The target is an HRDC domain-containing protein.

Target sequence: MKCKVFRLRVDGEYQAEDEEHLNQFLEAVKVHQVHSAFVGAELNYWSVLIYYDEIVQEPVKDSINSALTSEIPLNSMQKKLFDILIKWRDTQAEYENLPAYVVCYNQWIREIVTMPVKTLEDFKKIKGFGERRIKKYGEQILKIMEVYQKIS

Starting binder sequence: QKSKGKSKSKEVIEEIEELVAKLKKEVKEIIKKGGGDNPENRFKIIFLKFIIMILSEILKEIKQ

Here is the predicted structure of the unmutated complex.
């Protein structure tokens, strides 16, 4: 069991962002308890303490297709780009204080580099990579792909 | 003639170094405007710093 504290600012332009951030987390974990307290300071906010468990694995199992996809070797360029995107994803998860898979599963990163994804519309071909993730992360992922391709 | 490899490496290094300098300047400009605490700007700064880190690693590999 783990705990995490969120701050939901109720003033200004941050409220919708903080609510979306909390909802993204709540959808991705098994919540056990929630405690909240209002803090009146220069910026008013709710301090929300959540006790939770991570969902250790993406649900599936093992389907044979899934295993075969993850065993197909990446070429040298794809492997380097995969490792770069893993670093990006981990950096982003640390900054947002989210479990890594909430940002992006390793399987999706593999699909991104092997397809490869070239436009925001291409993300729709990745099952489970929904509109919220495309809107939030899609342009950053494409920029990384573009920069790496330009210099290699 | 196959001497292009050395000239191409020098051009790539210069392009990467120029891009790194531009990105570092962009990060400084965002922070100077007092936007470093703004969440949208922090999201952008984190991404720009990530790209700078990756380009610096690539430069290190090419110069070896």
């Amino acid at each position: 069991m783990k705990c995490k504290v969120f701050r939901l600012r109720v003033d200004g332009e941050y409220q919708a962002e903080d609510e979306e951030h909390l909802n993204q987390f709540l959808e991705a974990v098994k919540v056990h308890q929630v405690h909240s307290a209002f803090v009146g300071a220069e910026l008013n906010y709710w301090s929300v303490l959540i006790y939770y468990d991570e969902i250790v694995q993406e649900p599936v199992k093992d389907s044979i297709n899934s295993a075969l996809t993850s065993e197909i070797p990446l070429n040298s360029m794809q492997k380097k780009l995969f490792d770069i995107l893993i670093k990006w994803r981990d950096t982003q998860a640390e900054y947002e204080n989210l479990p890594a898979y909430v940002v992006c599963y390793n399987q999706w990163i593999r699909e991104i580099v092997t397809m490869p994804v070239k436009t925001l519309e291409d993300f729709k071909k990745i099952k489970g990579f929904g509109e919220r993730r495309i809107k939030k992360y899609g342009e950053q992922i494409l920029k990384i792909m573009e920069v790496y391709q330009k210099i290699s | 003639q196959k001497s292009k490899g050395k000239s191409k490496s020098k051009e790539v290094i210069e392009e990467i170094e120029e891009l790194v300098a531009k990105l570092k300047k962009e990060v400084k400009e965002i922070i100077k405007k007092g936007g470093g605490d703004n969440p949208e700007n922090r999201f952008k700064i984190i991404f720009l710093k990530f790209i700078i880190m990756i380009l610096s690693e690539i430069l290190k590999e090419i110069k070896q």

All structures and binding outcomes here are computed predictions, not assay results.

## Step 1

The starting binder, the first parent sequence, receives F47→W, F50→L, L55→N and E57→Q on helix 2. F47 packs against target W88, Q140, K143 and I144, and F50 against target I84, K87, W88, T91 and I144. L55 grazes target V147 and I151, while E57 forms a salt bridge with target K87.

Swapped into the parent sequence, these mutations severely impair predicted binding. No reliable pose emerges; disturbing both phenylalanines around target W88 may be responsible.

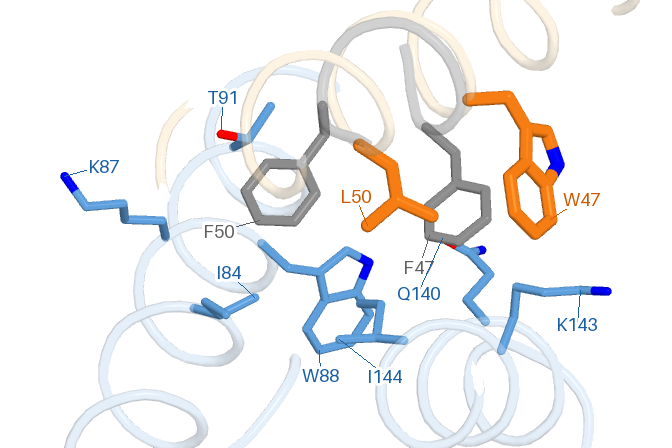
F50→L and F47→W near target W88 and I144, with old side chains gray, new ones orange and target residues blue. The close-ups each come from a single predicted structure, whose polar contacts are dashed; the text follows the consensus of the predictions, so the two can differ.

## Step 2

I46→A shortens a side chain resting on target Y95, and F50→V removes a ring from beside target W88.

The effect on predicted binding is strongly negative. A46 still touches target Y95, but V50 misses target I84 and K87, and binder F47 loses target W88. The smaller residues probably underfill this surface.

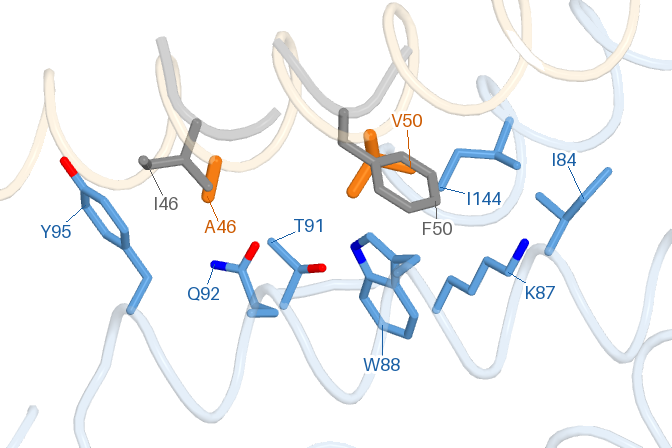
F50→V and I46→A near target W88, T91 and Y95.

## Step 3

This step combines R42→H, F43→I, F47→Y and I54→E. R42 brushes target Y95, F43 lies against target K136, Y137 and Q140, F47 contacts target W88, and I54 meets target I84.

The combination is predicted to be highly unfavorable, and its placement is uncertain. A hydroxyl and a charge at formerly nonpolar contacts may be costly to bury.

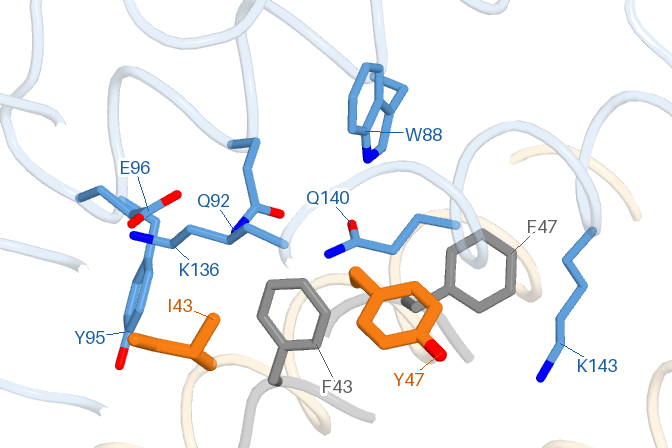
F43→I and F47→Y near target W88, K136 and Q140.

## Step 4

N38→W enlarges a loop residue that grazes target E13 and Y14. F50→Y adds a hydroxyl to the ring beside target W88 and I144.

The pair greatly weakens predicted binding, leaving no dependable pose. Either the loop's new bulk or the hydroxyl could be at fault.

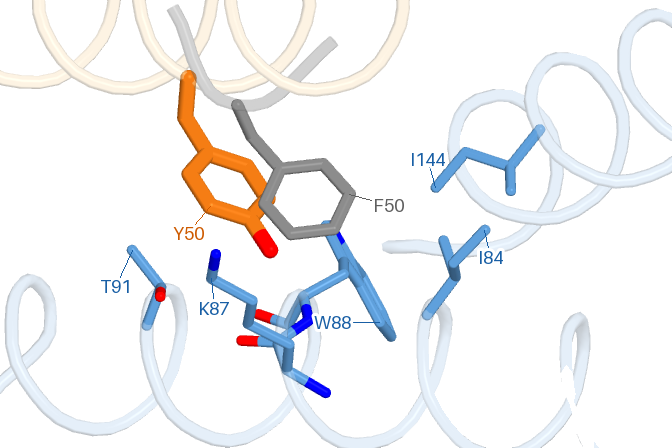
F50→Y near target I84, W88 and I144.

## Step 5

N38→T, F43→Y, F50→N and I51→T come together. N38 lies near target Y14, F43 and F50 pack around target Y137 and W88 respectively, and I51 just reaches target I144.

Following these mutations, the modelled complex is less stable. The binder shifts: N50 hydrogen-bonds to target Q92 and the W88 backbone, and T51 to target Q140. However, Y43 retains only target K136, and binder F47 loses target W88 and K143. The hydrogen bonds apparently do not repay the lost packing.

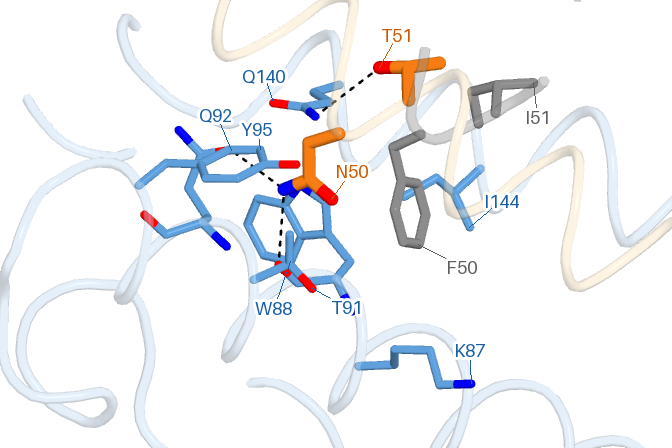
F50→N and I51→T near target W88, Q92 and Q140.

## Step 6

The mutations are F43→Y, I46→M, I54→L and L55→F. The original residues touch target Y137, Y95, I84 and, lightly, V147, respectively.

In the parent sequence, they sharply impair predicted binding. Although the side chains remain largely hydrophobic, no credible pose results, and contacts cannot explain the loss.

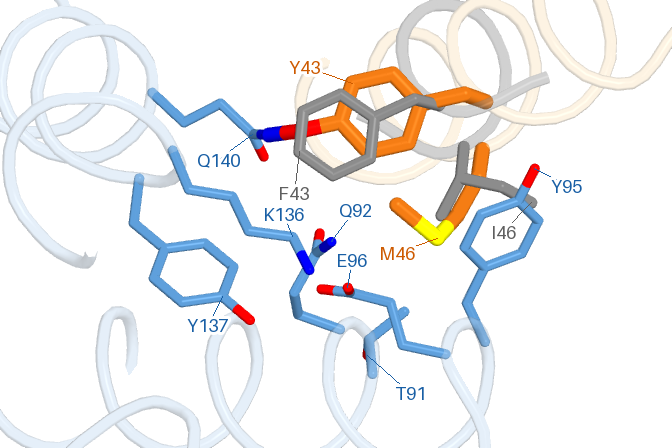
F43→Y and I46→M near target Y95, K136 and Y137.

## Step 7

F50→Y, beside target W88, is paired with E57→Y, which replaces the salt-bridge partner of target K87.

The predicted effect is strongly negative, with no settled pose. Tyrosine cannot supply the glutamate's charge, and its hydroxyl may be poorly accommodated at position 50.

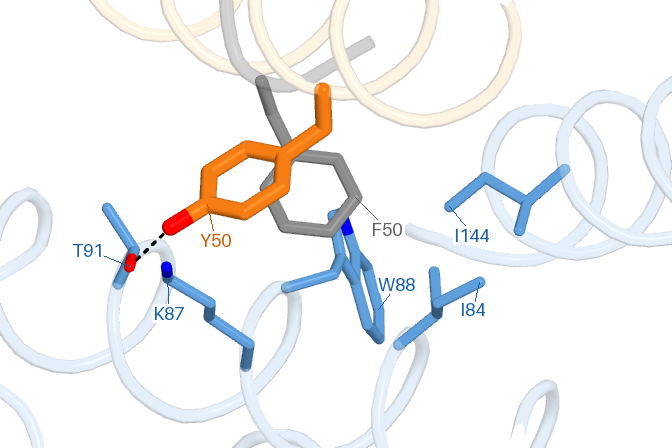
F50→Y near target K87, W88 and T91.

## Step 8

F50→Y again alters the ring beside target W88, while E57→D keeps a negative charge opposite target K87 on a shorter side chain.

This pair is also computed to be very unfavorable and lacks a reliable pose. As the mutation shared with steps 4 and 7, F50→Y is the likeliest cause, though it is not tested alone.

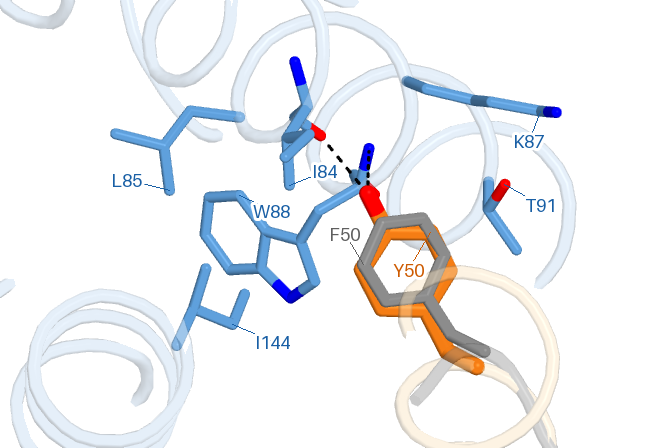
F50→Y near target I84, L85 and W88.

## Step 9

P39→K replaces a proline packed against target Y14 and E17. F47→Y and F50→L alter the rings flanking target W88, and E57→Q removes the charge facing target K87.

The set substantially weakens predicted binding and yields no trustworthy pose. As in step 1, losing aromatic packing and the salt bridge together is a plausible explanation.

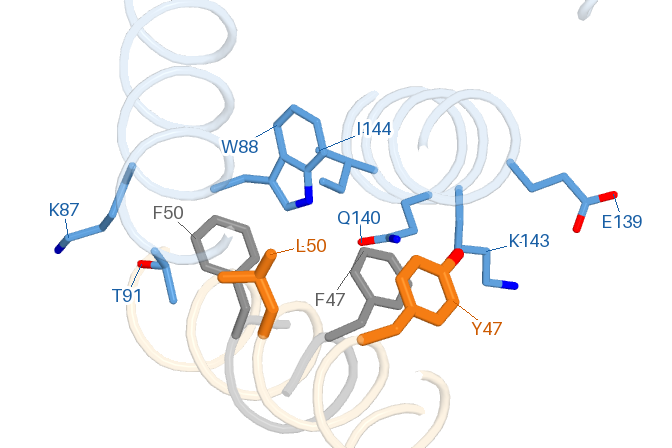
F50→L and F47→Y near target W88, K143 and I144.

## Step 10

P39→R and F43→W place larger side chains at the contacts with target Y14 and E17, and with target K136, Y137 and Q140, respectively.

Afterward, the predicted complex is much less stable. R39 forms a salt bridge with target D18 but approaches the like-charged target R9. W43 trades target Y137 and Q140 for Y95 and E96, and binder F50 loses target I144. Repulsion and displaced packing may both contribute.

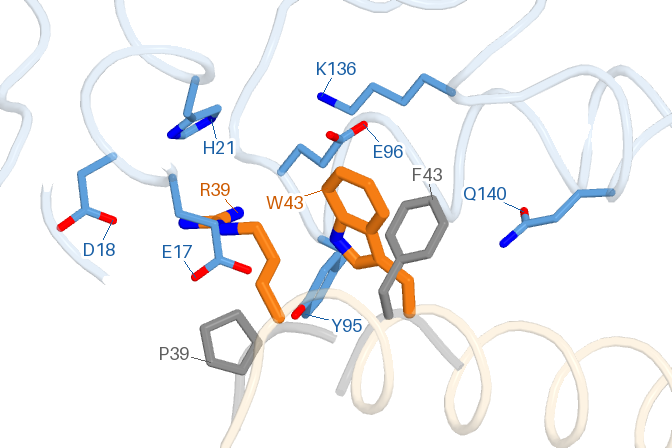
F43→W and P39→R near target E17, D18, Y95 and K136.

## Step 11

This step introduces V12→M, N38→V, P39→I and R42→Y. P39 packs on target Y14 and E17, whereas V12, N38 and R42 only skim target I151, Y14 and Y95, respectively.

These substitutions heavily impair predicted binding, and no pose is convincing. Proline may help shape the start of helix 2, but its role is not isolated.

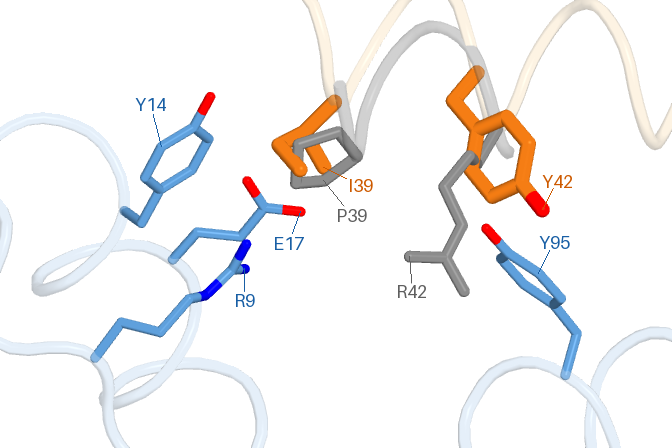
P39→I and R42→Y near target Y14, E17 and Y95.

## Step 12

I46→N makes the contact with target Y95 polar, and I58→F places a ring against target I151.

The effect on predicted binding is positive, and this variant becomes the parent sequence. Both residues keep their partners. Binder I51 now packs on target I144 and V147, and binder L55 on target V147, although binder I54 loses target I84. Closer seating along this hydrophobic stretch may explain the gain.

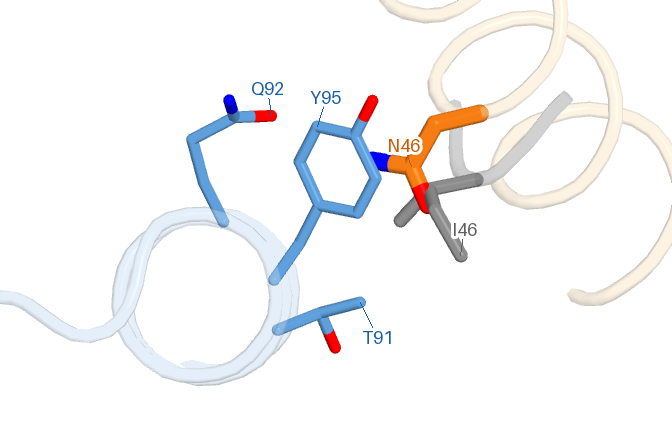
I46→N near target T91, Q92 and Y95.

## Step 13

The new parent sequence receives P39→R, F47→V, F50→M and E57→Q. P39 touches target E17, both phenylalanines contact target W88 and I144, and E57 pairs with target K87.

The prediction is decidedly unfavorable. In a shifted pose, R39 forms a salt bridge with target E17, and M50 keeps target W88 and I144. V47 reaches neither, and Q57 has no steady partner. The new ion pair apparently cannot offset these losses.

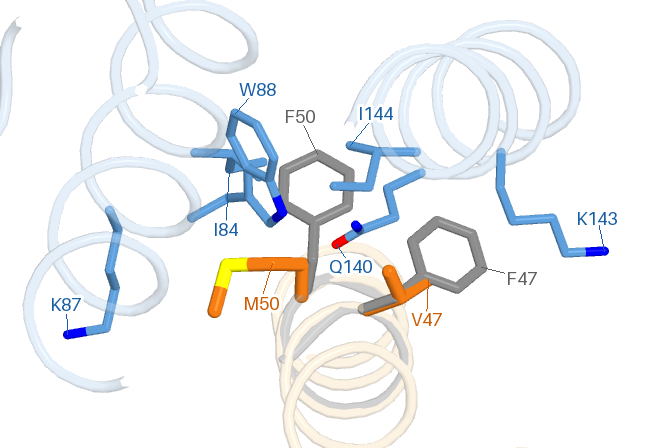
F50→M and F47→V near target W88 and I144, with the old binder laid onto the new pose.

## Step 14

S9→R and E11→R alter helix 1 residues without steady target contacts. N46→H changes the partner of target Y95, and I51→L that of target I144 and V147.

Together they strengthen predicted binding, and all are carried forward. H46 touches target T91 as well as Y95, L51 switches to target K143, and neither arginine engages the target. The histidine ring may cover this partly polar surface better, although no mutation can be credited separately.

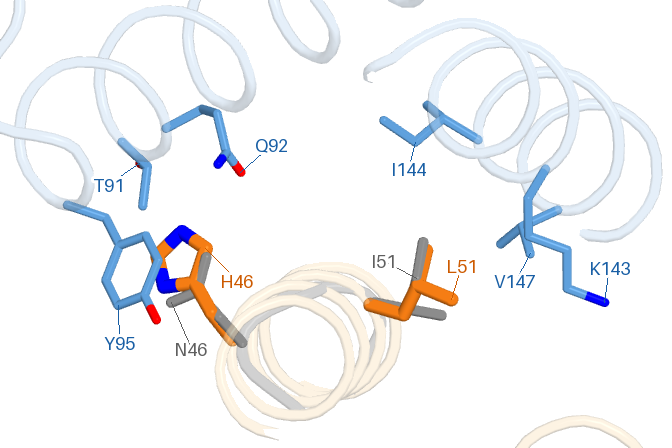
N46→H and I51→L near target T91, Y95 and K143.

## Step 15

The mutations are R42→Q, F43→Y, F47→H and E57→A. In the parent sequence, R42 forms a salt bridge with target E17, near target R9, and hydrogen-bonds to target Y95. F43 contacts target Q92, K136, Y137 and Q140, F47 contacts target W88 and I144, and E57 pairs with target K87.

Following the changes, the modelled complex is far less stable. Y43 and H47 hydrogen-bond to target Q140, but both salt bridges disappear and H47 misses target W88 and I144. Those losses probably dominate.

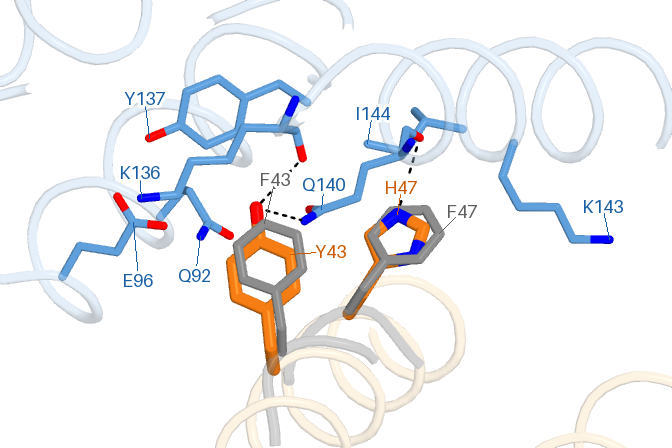
F43→Y and F47→H near target K136, Q140 and K143.

## Step 16

K22→Q changes a residue with no steady target contact, while F43→A removes the ring lying against target Q92, K136, Y137 and Q140.

Introduced into the parent sequence, the pair barely alters predicted binding and is not retained. A43 loses that packing but makes a backbone hydrogen bond to target Y95, and binder I54 regains target I84. Despite its broad contacts, the ring appears dispensable here.

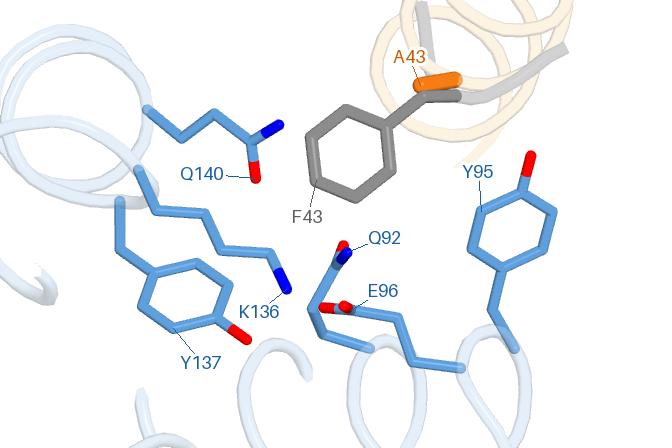
F43→A near target Y95, K136, Y137 and Q140.

## Step 17

D37→L, F43→L, L51→K and E57→A are combined. D37 makes a backbone hydrogen bond to target Y14, F43 lies against target Y137, L51 packs on target K143, and E57 pairs with target K87.

The predicted effect is markedly negative, and no pose is reliable. K51 may repel target K143, while A57 cannot form the salt bridge.

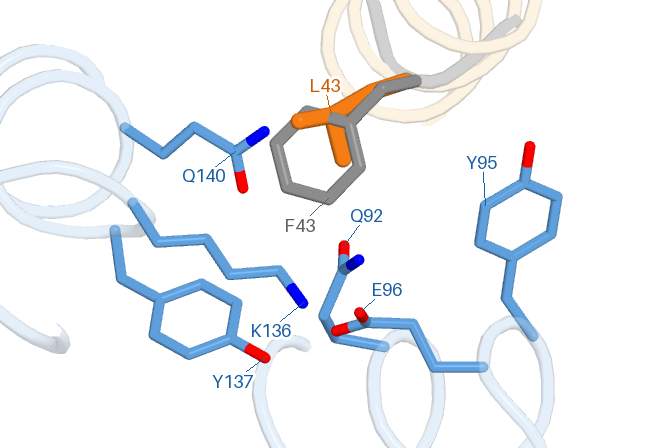
F43→L near target K136, Y137 and Q140, with the variant laid onto the earlier design's pose.

## Step 18

E15→V, K22→Q and L23→F on helix 1 join K60→A on helix 2. None of the original residues contacts the target steadily.

The combination is predicted to be favorable and is kept. F23 packs against target K143 and V147, V15 grazes target K150 and I151, and binder L55 gains target I151. Binder L51 and M53 lose target K143 and K87, respectively. Added hydrophobic coverage from helix 1 is a likely reason, though F23 is not tested alone.

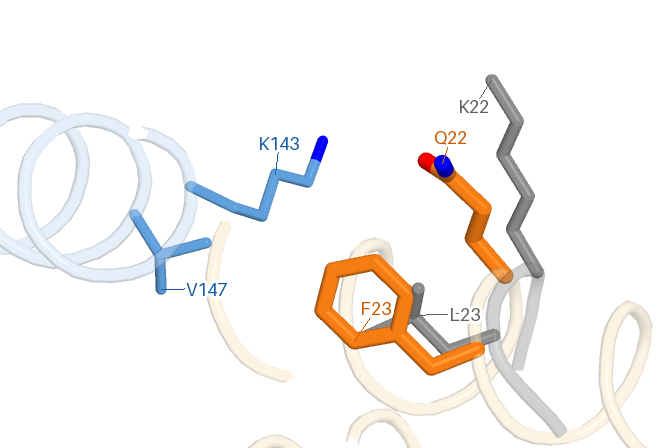
L23→F and K22→Q, with target K143 and V147.

## Resulting design and target preferences

The step 18 variant is the best overall, with a confidently modelled interface and much stronger predicted binding than the start. It carries S9→R, E11→R, E15→V, K22→Q, L23→F, I46→H, I51→L, I58→F and K60→A.

Final binder sequence: QKSKGKSKRKRVIEVIEELVAQFKKEVKEIIKKGGGDNPENRFKIHFLKFLIMILSEFLAEIKQ

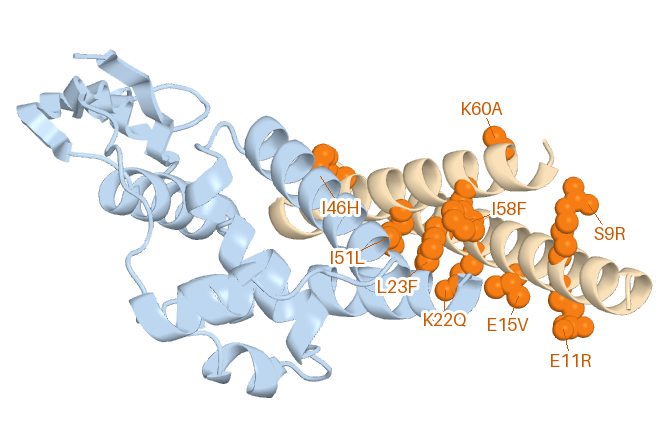
The final complex, with target pale blue, binder pale orange and side chains that differ from the start as orange spheres.

The predictions favor binder phenylalanines at 47 and 50 against target W88 and I144, glutamate at 57 opposite target K87, and proline at 39 beside target Y14 and E17. Every variant replacing one of these fares worse, although always alongside other mutations.

Gains accompany hydrophobic coverage of target V147 and I151, supplied by binder I16, F23, L55 and F58, and a histidine at 46 against target T91 and Y95. Position 43 tolerates alanine, so its ring seems less important.

The predictions argue against smaller or more polar residues at 47 and 50, including tyrosine, against trading their packing for hydrogen bonds, and, more tentatively, against adding positive charge beside target R9 or K143.